The starting design is an 82-residue minibinder that lays its first helix against a helical face of the target, a uracil-DNA glycosylase-like domain-containing protein from Legionellales. The structures and outcomes described here all come from computation, so any effect on binding is a plausible estimate and not a measurement.

Target sequence, possibly a single domain of the protein: MSLSNDQVGVLQAMGIDVWRSNQSTESEYTSEINDSIYRVVHTRCEESGISWMWFLGDSEPTTAELKLLTKIIKAVKLQIIERQCMSLCELQDAQPHVFIALGVAAMQIFLEDSEDMHIGWRGQHDLANRLLVTHPLSDMLDQPVCKKIVWRDLQALQADTLAG

Starting design: EEEENKYKITVRVELEYIFDVFELSDEYNVEIDDRSPEYDDDGNDEDSDEIIEFIVDDDELVEELIEELSELSIKPEKIEEL

Modelled complex:
């Protein structure tokens, strides 16, 4: 049921703005919300102002994983700015100085058929000026030696960001 | 009494707790150094602990760090006045 033309005219004469839309069945528009939601932690170095994004993928991290990530972020002298859920488009538009992919599986959504990445991969990338692919948090909890590897990768990356 | 006393606290840290120890250095804003040789001893010791040195120039911070390390069940291997 819509307002009649007489009813619209009376409202407009009273100075009330009336607007109409092309009416259709609205149930057919609800199926377009299938975007994946990705979890990131946004951090910043207070000394340099450089932003680091820590990409966790599309799975919700456990409490133990979040505690570990917090310790890692503090160990490299970064401040947590925000925990965010982002779409793929938002991730590609964010363009941080540093992007840390915690696991090769987390990077799969960005990889084209011709791209190949592995633990320890480091370099320039479309997502960020500096990209590091390293172990997921679950690997570090399962195999503590992965923490040593991640620490050394982060130290090398931090030295590179201070130089450039 | 001079205010130039510095202390070096050497700890052996199991890999499970390495980021917990590094978090302490940030929390107390003290200098640390990772003295573990990458491949100096045998070069392939996968189960080796990390050797971390704290450089601290405040007597109260020394005691606070020792207490925090004790909560992690870590005993200093060496405490040196520099």
């Amino acid at each position: 049921m819509s307002l009649s033309n007489d009813q619209v005219g009376v409202l407009q004469a009273m100075g009330i703005d009336v607007w109409r839309s092309n009416q259709s069945t609205e149930s057919e528009y609800t199926s377009e919300i299938n975007d994946s939601i990705y979890r990131v932690v946004h951090t910043r170095c207070e000394e340099s102002g450089i932003s680091w994004m820590w990409f966790l993928g599309d799975s919700e991290p456990t409490t133990a994983e979040l505690k570990l990530l917090t310790k890692i972020i503090k160990a490299v002298k970064l401040q947590i700015i925000e925990r965010q859920c982002m779409s793929l488009c938002e991730l590609q538009d964010a363009q941080p100085h540093v992007f840390i992919a915690l696991g090769v599986a987390a990077m799969q959504i960005f990889l084209e058929d011709s791209e190949d990445m592995h633990i320890g991969w480091r370099g320039q990338h479309d997502l960020a000026n500096r990209l590091l692919v390293t172990h997921p948090l679950s690997d570090m909890l399962d195999q503590p030696v992965c923490k040593k590897i991640v620490w050394r990768d982060l130290q090398a990356l931090q030295a590179d960001t201070l130089a450039g | 009494e001079e205010e130039e006393n510095k202390y070096k606290i050497t700890v052996r840290v199991e890999l499970e707790y390495i980021f917990d120890v590094f978090e302490l250095s940030d929390e107390y804003n003290v200098e640390i150094d990772d003295r573990s040789p990458e491949y100096d001893d045998d070069g392939n010791d996968e189960d080796s602990d990390e050797i971390i040195e704290f450089i601290v120039d405040d007597d109260e911070l020394v005691e606070e760090l020792i207490e925090e390390l004790s909560e992690l069940s870590i005993k200093p291997e060496k405490i040196e006045e520099l």

On that helix, binder F19 and F22 meet a patch formed by target I72, A75, W151 and the stem of K147. Binder D20, E23 and D26 form salt bridges with target K71, K74 and K77, respectively. In the preceding loop, binder L15 rests on target P144, V145 and K148, while E50, on the binder's third strand, also pairs with K148. Each trial mutates the binder and is compared with the parent, the best design so far.

Trial 1 is F19W, at a helix position touching target I72, A75, K147 and W151. The variant scores below the parent. It cannot be placed reliably on the target, possibly because the larger indole does not fit a space that suits a phenyl ring.

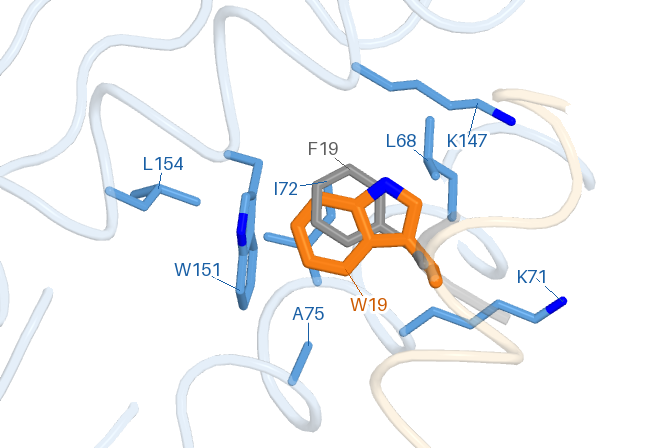
F19W with target L68, K71, I72, A75, K147, W151 and L154, showing the old side chain in gray, the new one in orange and target residues in blue. Dashes in these pictures mark polar contacts in a single prediction; the text follows the consensus of the predictions, so the two can differ.

Trial 2, F19Y+S25A, changes the same phenylalanine and a helix serine that grazes target K77. This pair also scores below the parent, and its position on the target is uncertain. A hydroxyl may be unwelcome in the largely nonpolar site around binder residue 19, although the two mutations are not separated.

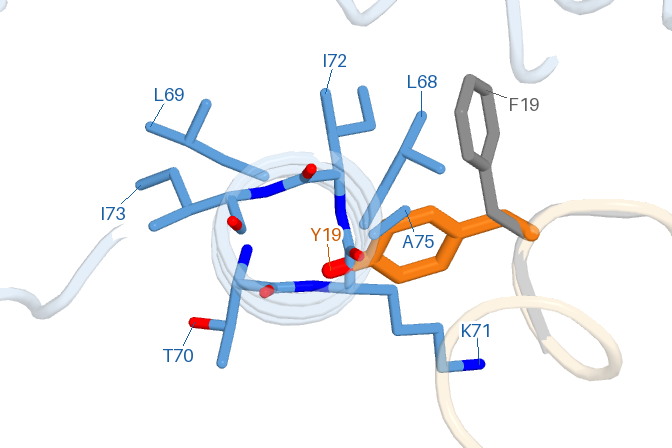
F19Y, overlaid on the parent's pose, with target L68 through I73 and A75.

Trial 3, D33V, alters a residue on the binder's second strand that has no consistent contact with the target. It scores above the parent and is carried forward. The valine makes no lasting contact either, so the interface does not explain the gain. Valine favors strands more than aspartate does and may steady the binder's fold.

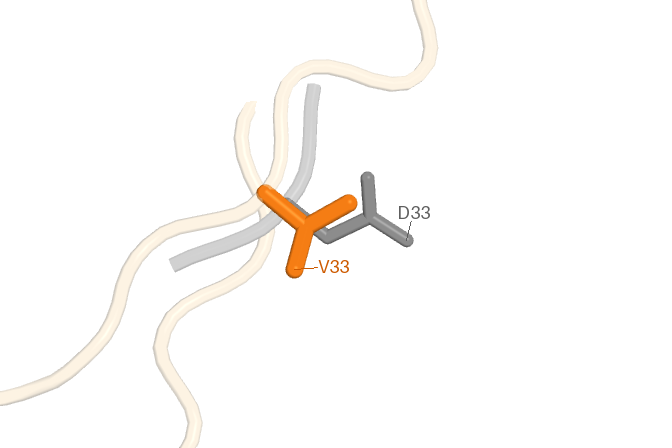
D33V, with no target residue near enough to be drawn.

Trial 4, I18Q, replaces a helix residue lying against target K147. The result falls below the parent, with no dependable binding mode. The isoleucine probably covers the hydrocarbon stem of the lysine better than a polar glutamine can.

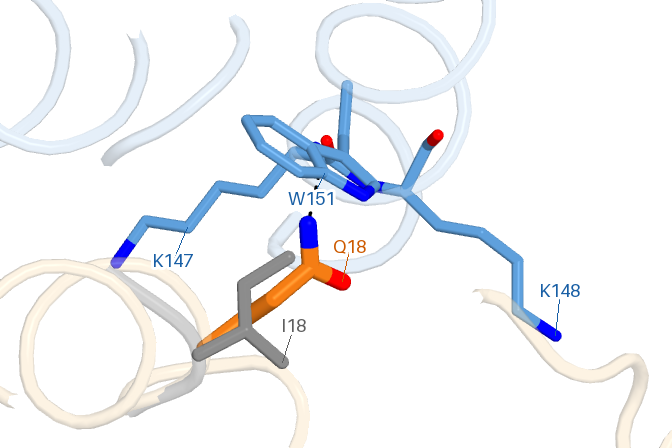
I18Q with target K147, K148 and W151.

Trial 5, E23S, shortens a helix residue that touches target K71 and K74 and forms a salt bridge with the latter. The variant scores above the parent and replaces it. Serine only brushes K71, K74 and A75, and a salt bridge between binder E50 and target R152 also disappears. The lost contacts do not account for the improvement, though a small side chain may let the helix settle more comfortably.

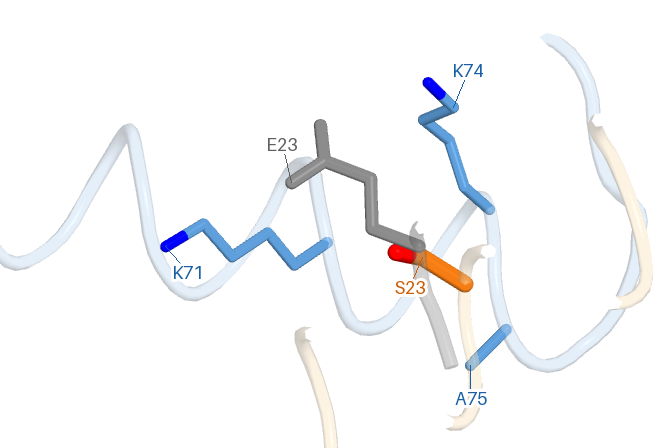
E23S with target K71, K74 and A75.

Trial 6, S23Y+V30A, changes that serine and a loop valine in light contact with target K77. It scores far below the parent, and the complex is no longer well defined. A bulky ring at binder position 23 could crowd the target helix, but the shortened valine may also contribute.

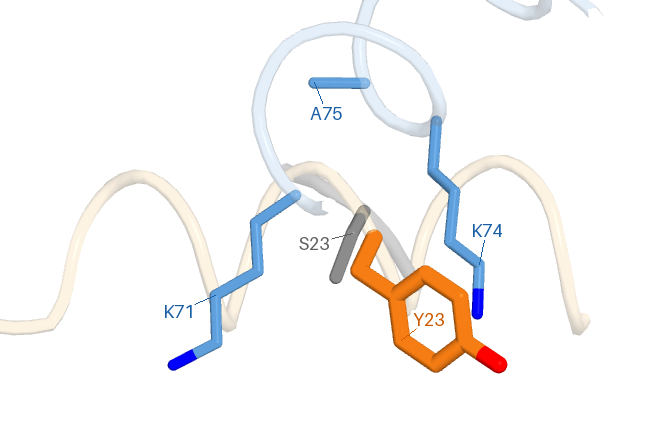
S23Y, overlaid on the parent's pose, with target K71, K74 and A75.

Trial 7 is E16R+F22Y. Binder E16, in the loop, touches target P144 and hydrogen-bonds to K147 through its backbone, while F22, on the helix, contacts target A75 and W151. The pair scores level with the parent and is not kept. Arginine retains both loop contacts, as expected if the backbone matters more than the charge. Tyrosine stays against W151 and adds a hydrogen bond to it but leaves A75, and binder E50 loses its packing against target K148.

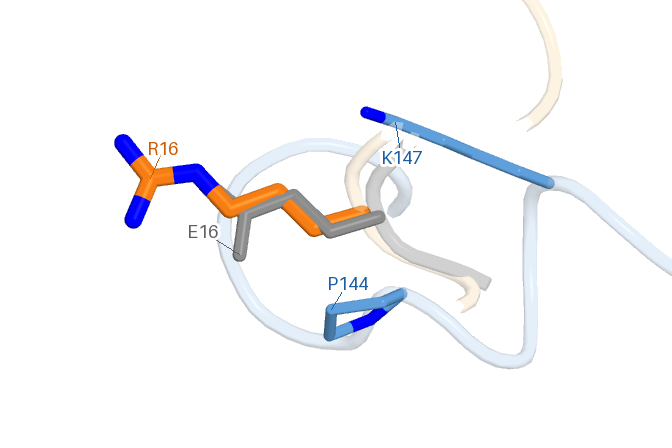
E16R with target P144 and K147.

Trial 8, S25L, enlarges a helix residue at the fringe of target A75 and K77. The variant lands far below the parent. Leucine finds no steady partner on the target, although binder D26 gains a salt bridge with K77. These contacts leave the size of the drop unexplained.

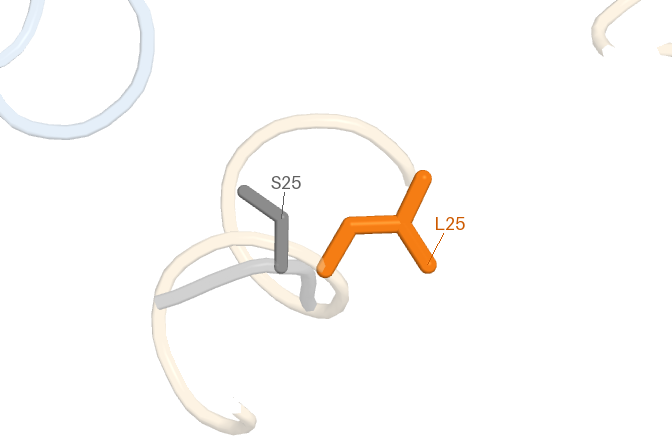
S25L, with the parent overlaid on the new pose and no target residue near enough to be drawn.

Trial 9, D20Y, replaces the helix aspartate that lies against target K71 and forms a salt bridge with it. This mutation scores far below the parent and leaves the binder's placement in doubt. Tyrosine cannot supply the negative charge, and its bulk may add to the cost.

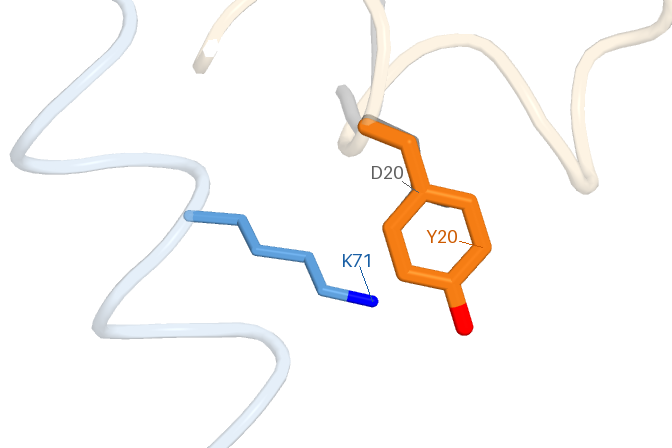
D20Y, overlaid on the parent's pose, with target K71.

Trial 10, E16D, returns to the loop residue touching target P144 and K147. It scores about the same as the parent, which stays. Aspartate keeps the P144 contact and the backbone hydrogen bond and adds a salt bridge with K147, while binder S23 moves against target K71. Together with trial 7, this suggests that charge matters little at binder position 16.

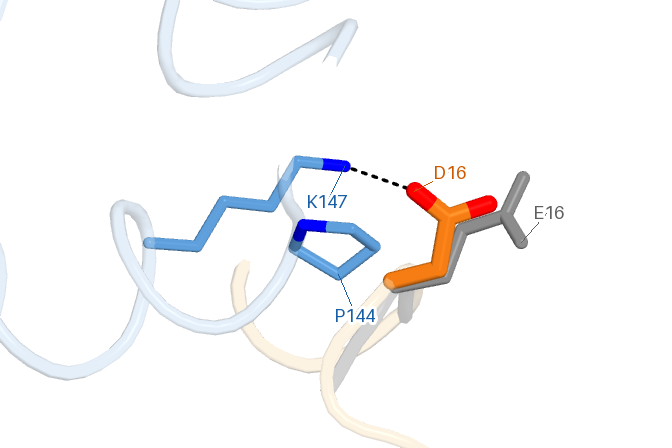
E16D with target P144 and K147.

Trial 11, E46A+D47E, changes neighbors in the loop before the binder's third strand. E46 skims target V145, and D47 has no regular contact. The pair scores above the parent, and both mutations are kept. A46 lies lightly against target V145 and K148, and the longer E47 reaches V145. Binder D45 now touches target I149 and forms a salt bridge with R152, which binder E38 also contacts. The loop appears to seat more fully, though neither mutation can be credited alone.

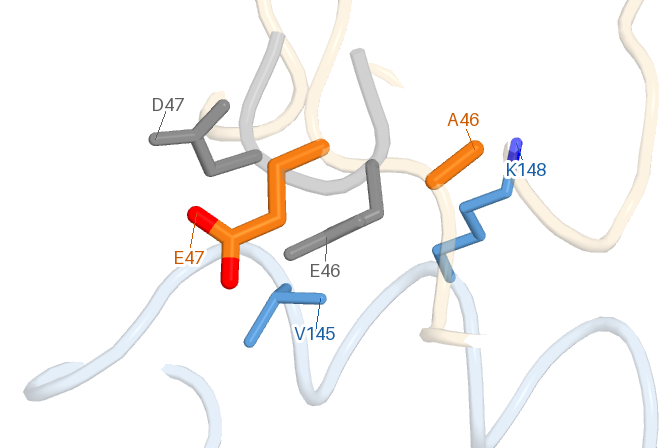
E46A+D47E with target V145 and K148.

Trial 12, D26R, reverses the charge of a helix residue resting on target K77. The variant scores on a par with the parent and is set aside. Arginine spans target K74, A75 and K77 and hydrogen-bonds to the backbone of A75. Its positive charge sits near K77, however, and repulsion may cancel the benefit.

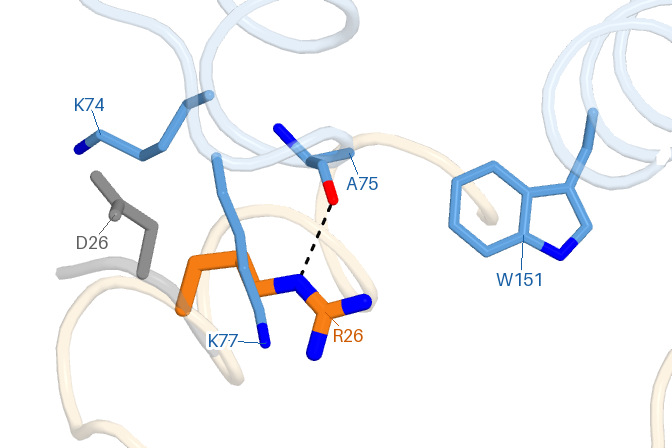
D26R with target K74, A75, K77 and W151.

Trial 13 is F19M+P37A. Binder F19 now contacts target L68, I72, A75, K147 and W151, and the backbone of loop residue P37 hydrogen-bonds to target K148. The combination scores far below the parent and yields no trustworthy arrangement. Methionine may fill the site less well than a flat ring, and losing proline may loosen the loop; either could be responsible.

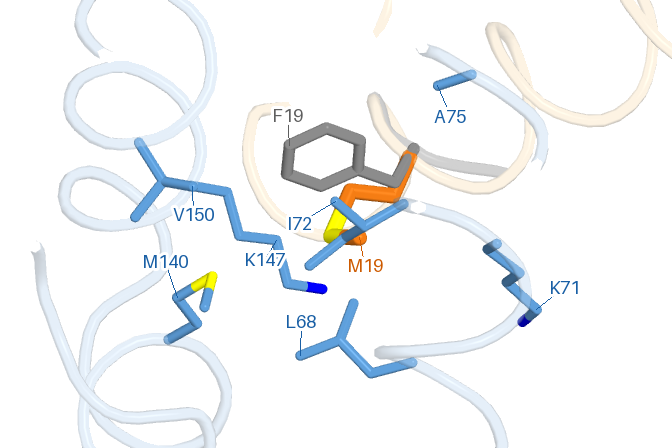
F19M, overlaid on the parent's pose, with target L68, K71, I72, A75, M140, K147 and V150.

Trial 14 is F22L+D45P. On the helix, binder F22 lies against target W151, while in the loop D45 touches target I149 and pairs with R152. The variant scores above the parent and takes its place. Leucine retains W151, and proline retains I149 without the salt bridge. Binder D34 gains a hydrogen bond to W151 and a salt bridge with R152, and the backbone of binder S36 also bonds to R152. A smaller residue 22 may make room for D34, or proline may stiffen the loop, but the effects are not isolated.

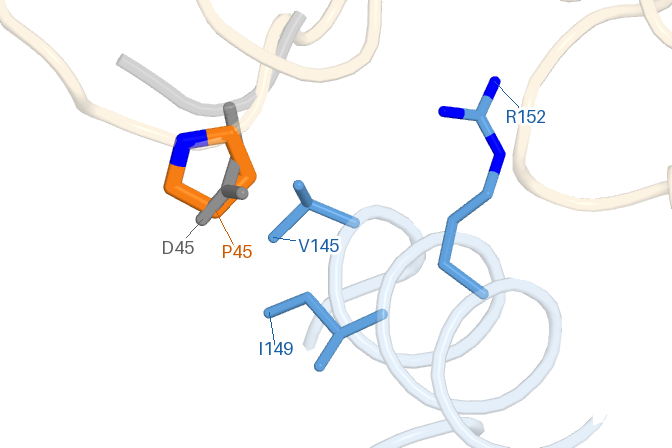
D45P with target V145, I149 and R152.

Trial 15 is S36P+E50L. Binder S36 supplies that loop backbone bond to target R152, and strand residue E50 forms salt bridges with target K148 and R152. The result scores far below the parent. Neither new residue holds a contact with the target, binder D34 loses its bonds to W151 and R152, and binder D26 leaves target K74. Removing the acid, reshaping the loop with proline, or both probably unravels this polar network.

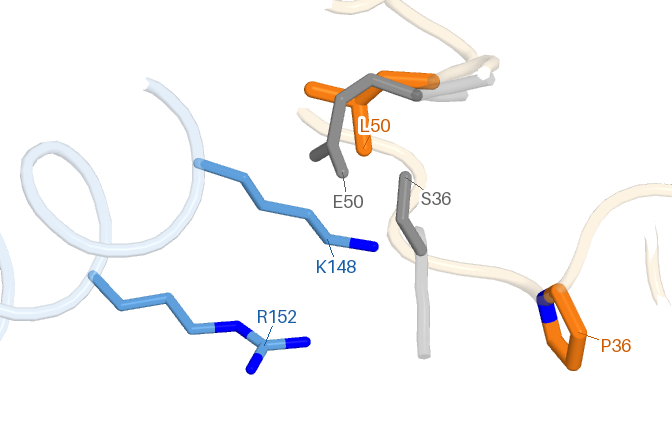
S36P+E50L with target K148 and R152.

The best design is the one from trial 14, carrying F22L+E23S+D33V+D45P+E46A+D47E. It scores far above the starting design, and its interface is predicted with confidence.

Final design: EEEENKYKITVRVELEYIFDVLSLSDEYNVEIVDRSPEYDDDGNPAESDEIIEFIVDDDELVEELIEELSELSIKPEKIEEL

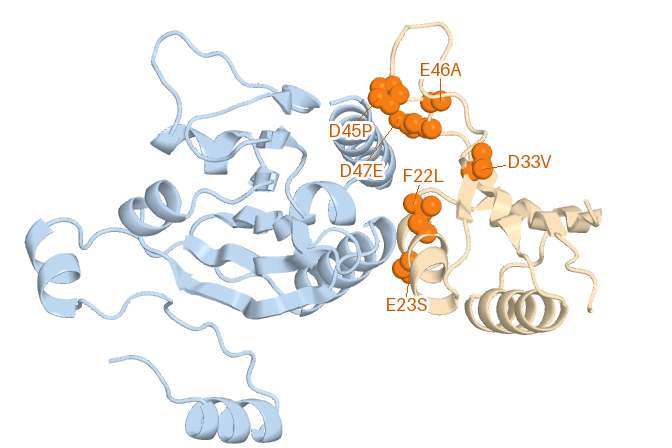
The final complex, with the target in pale blue, the binder in pale orange and the side chains that differ from the start as orange spheres.

For this target, the predictions favor a nonpolar center bordered by acidic side chains. Phenylalanine at binder position 19 suits the site formed by target L68, I72, A75, K147 and W151, flanked by isoleucine at 18 and leucine at 22, although aromatic residues are also accommodated at 22. Binder L15, which was never varied, covers target P144, V145 and K148. Around this center, the favored design has D20 facing target K71, and D34 and E50 serving target W151, R152 and K148. Its loops bring the backbone of S36 and P37 to target R152 and K148, and P45 and E47 to target I149 and V145.

The predictions also prefer small residues at binder positions 23 and 25 and valine at 33, while charge appears negotiable at 16 and 26. They argue against replacing F19, putting glutamine at 18 or tyrosine at 20, and disturbing the network around target R152. Added salt bridges or hydrogen bonds do not by themselves ensure better predicted binding.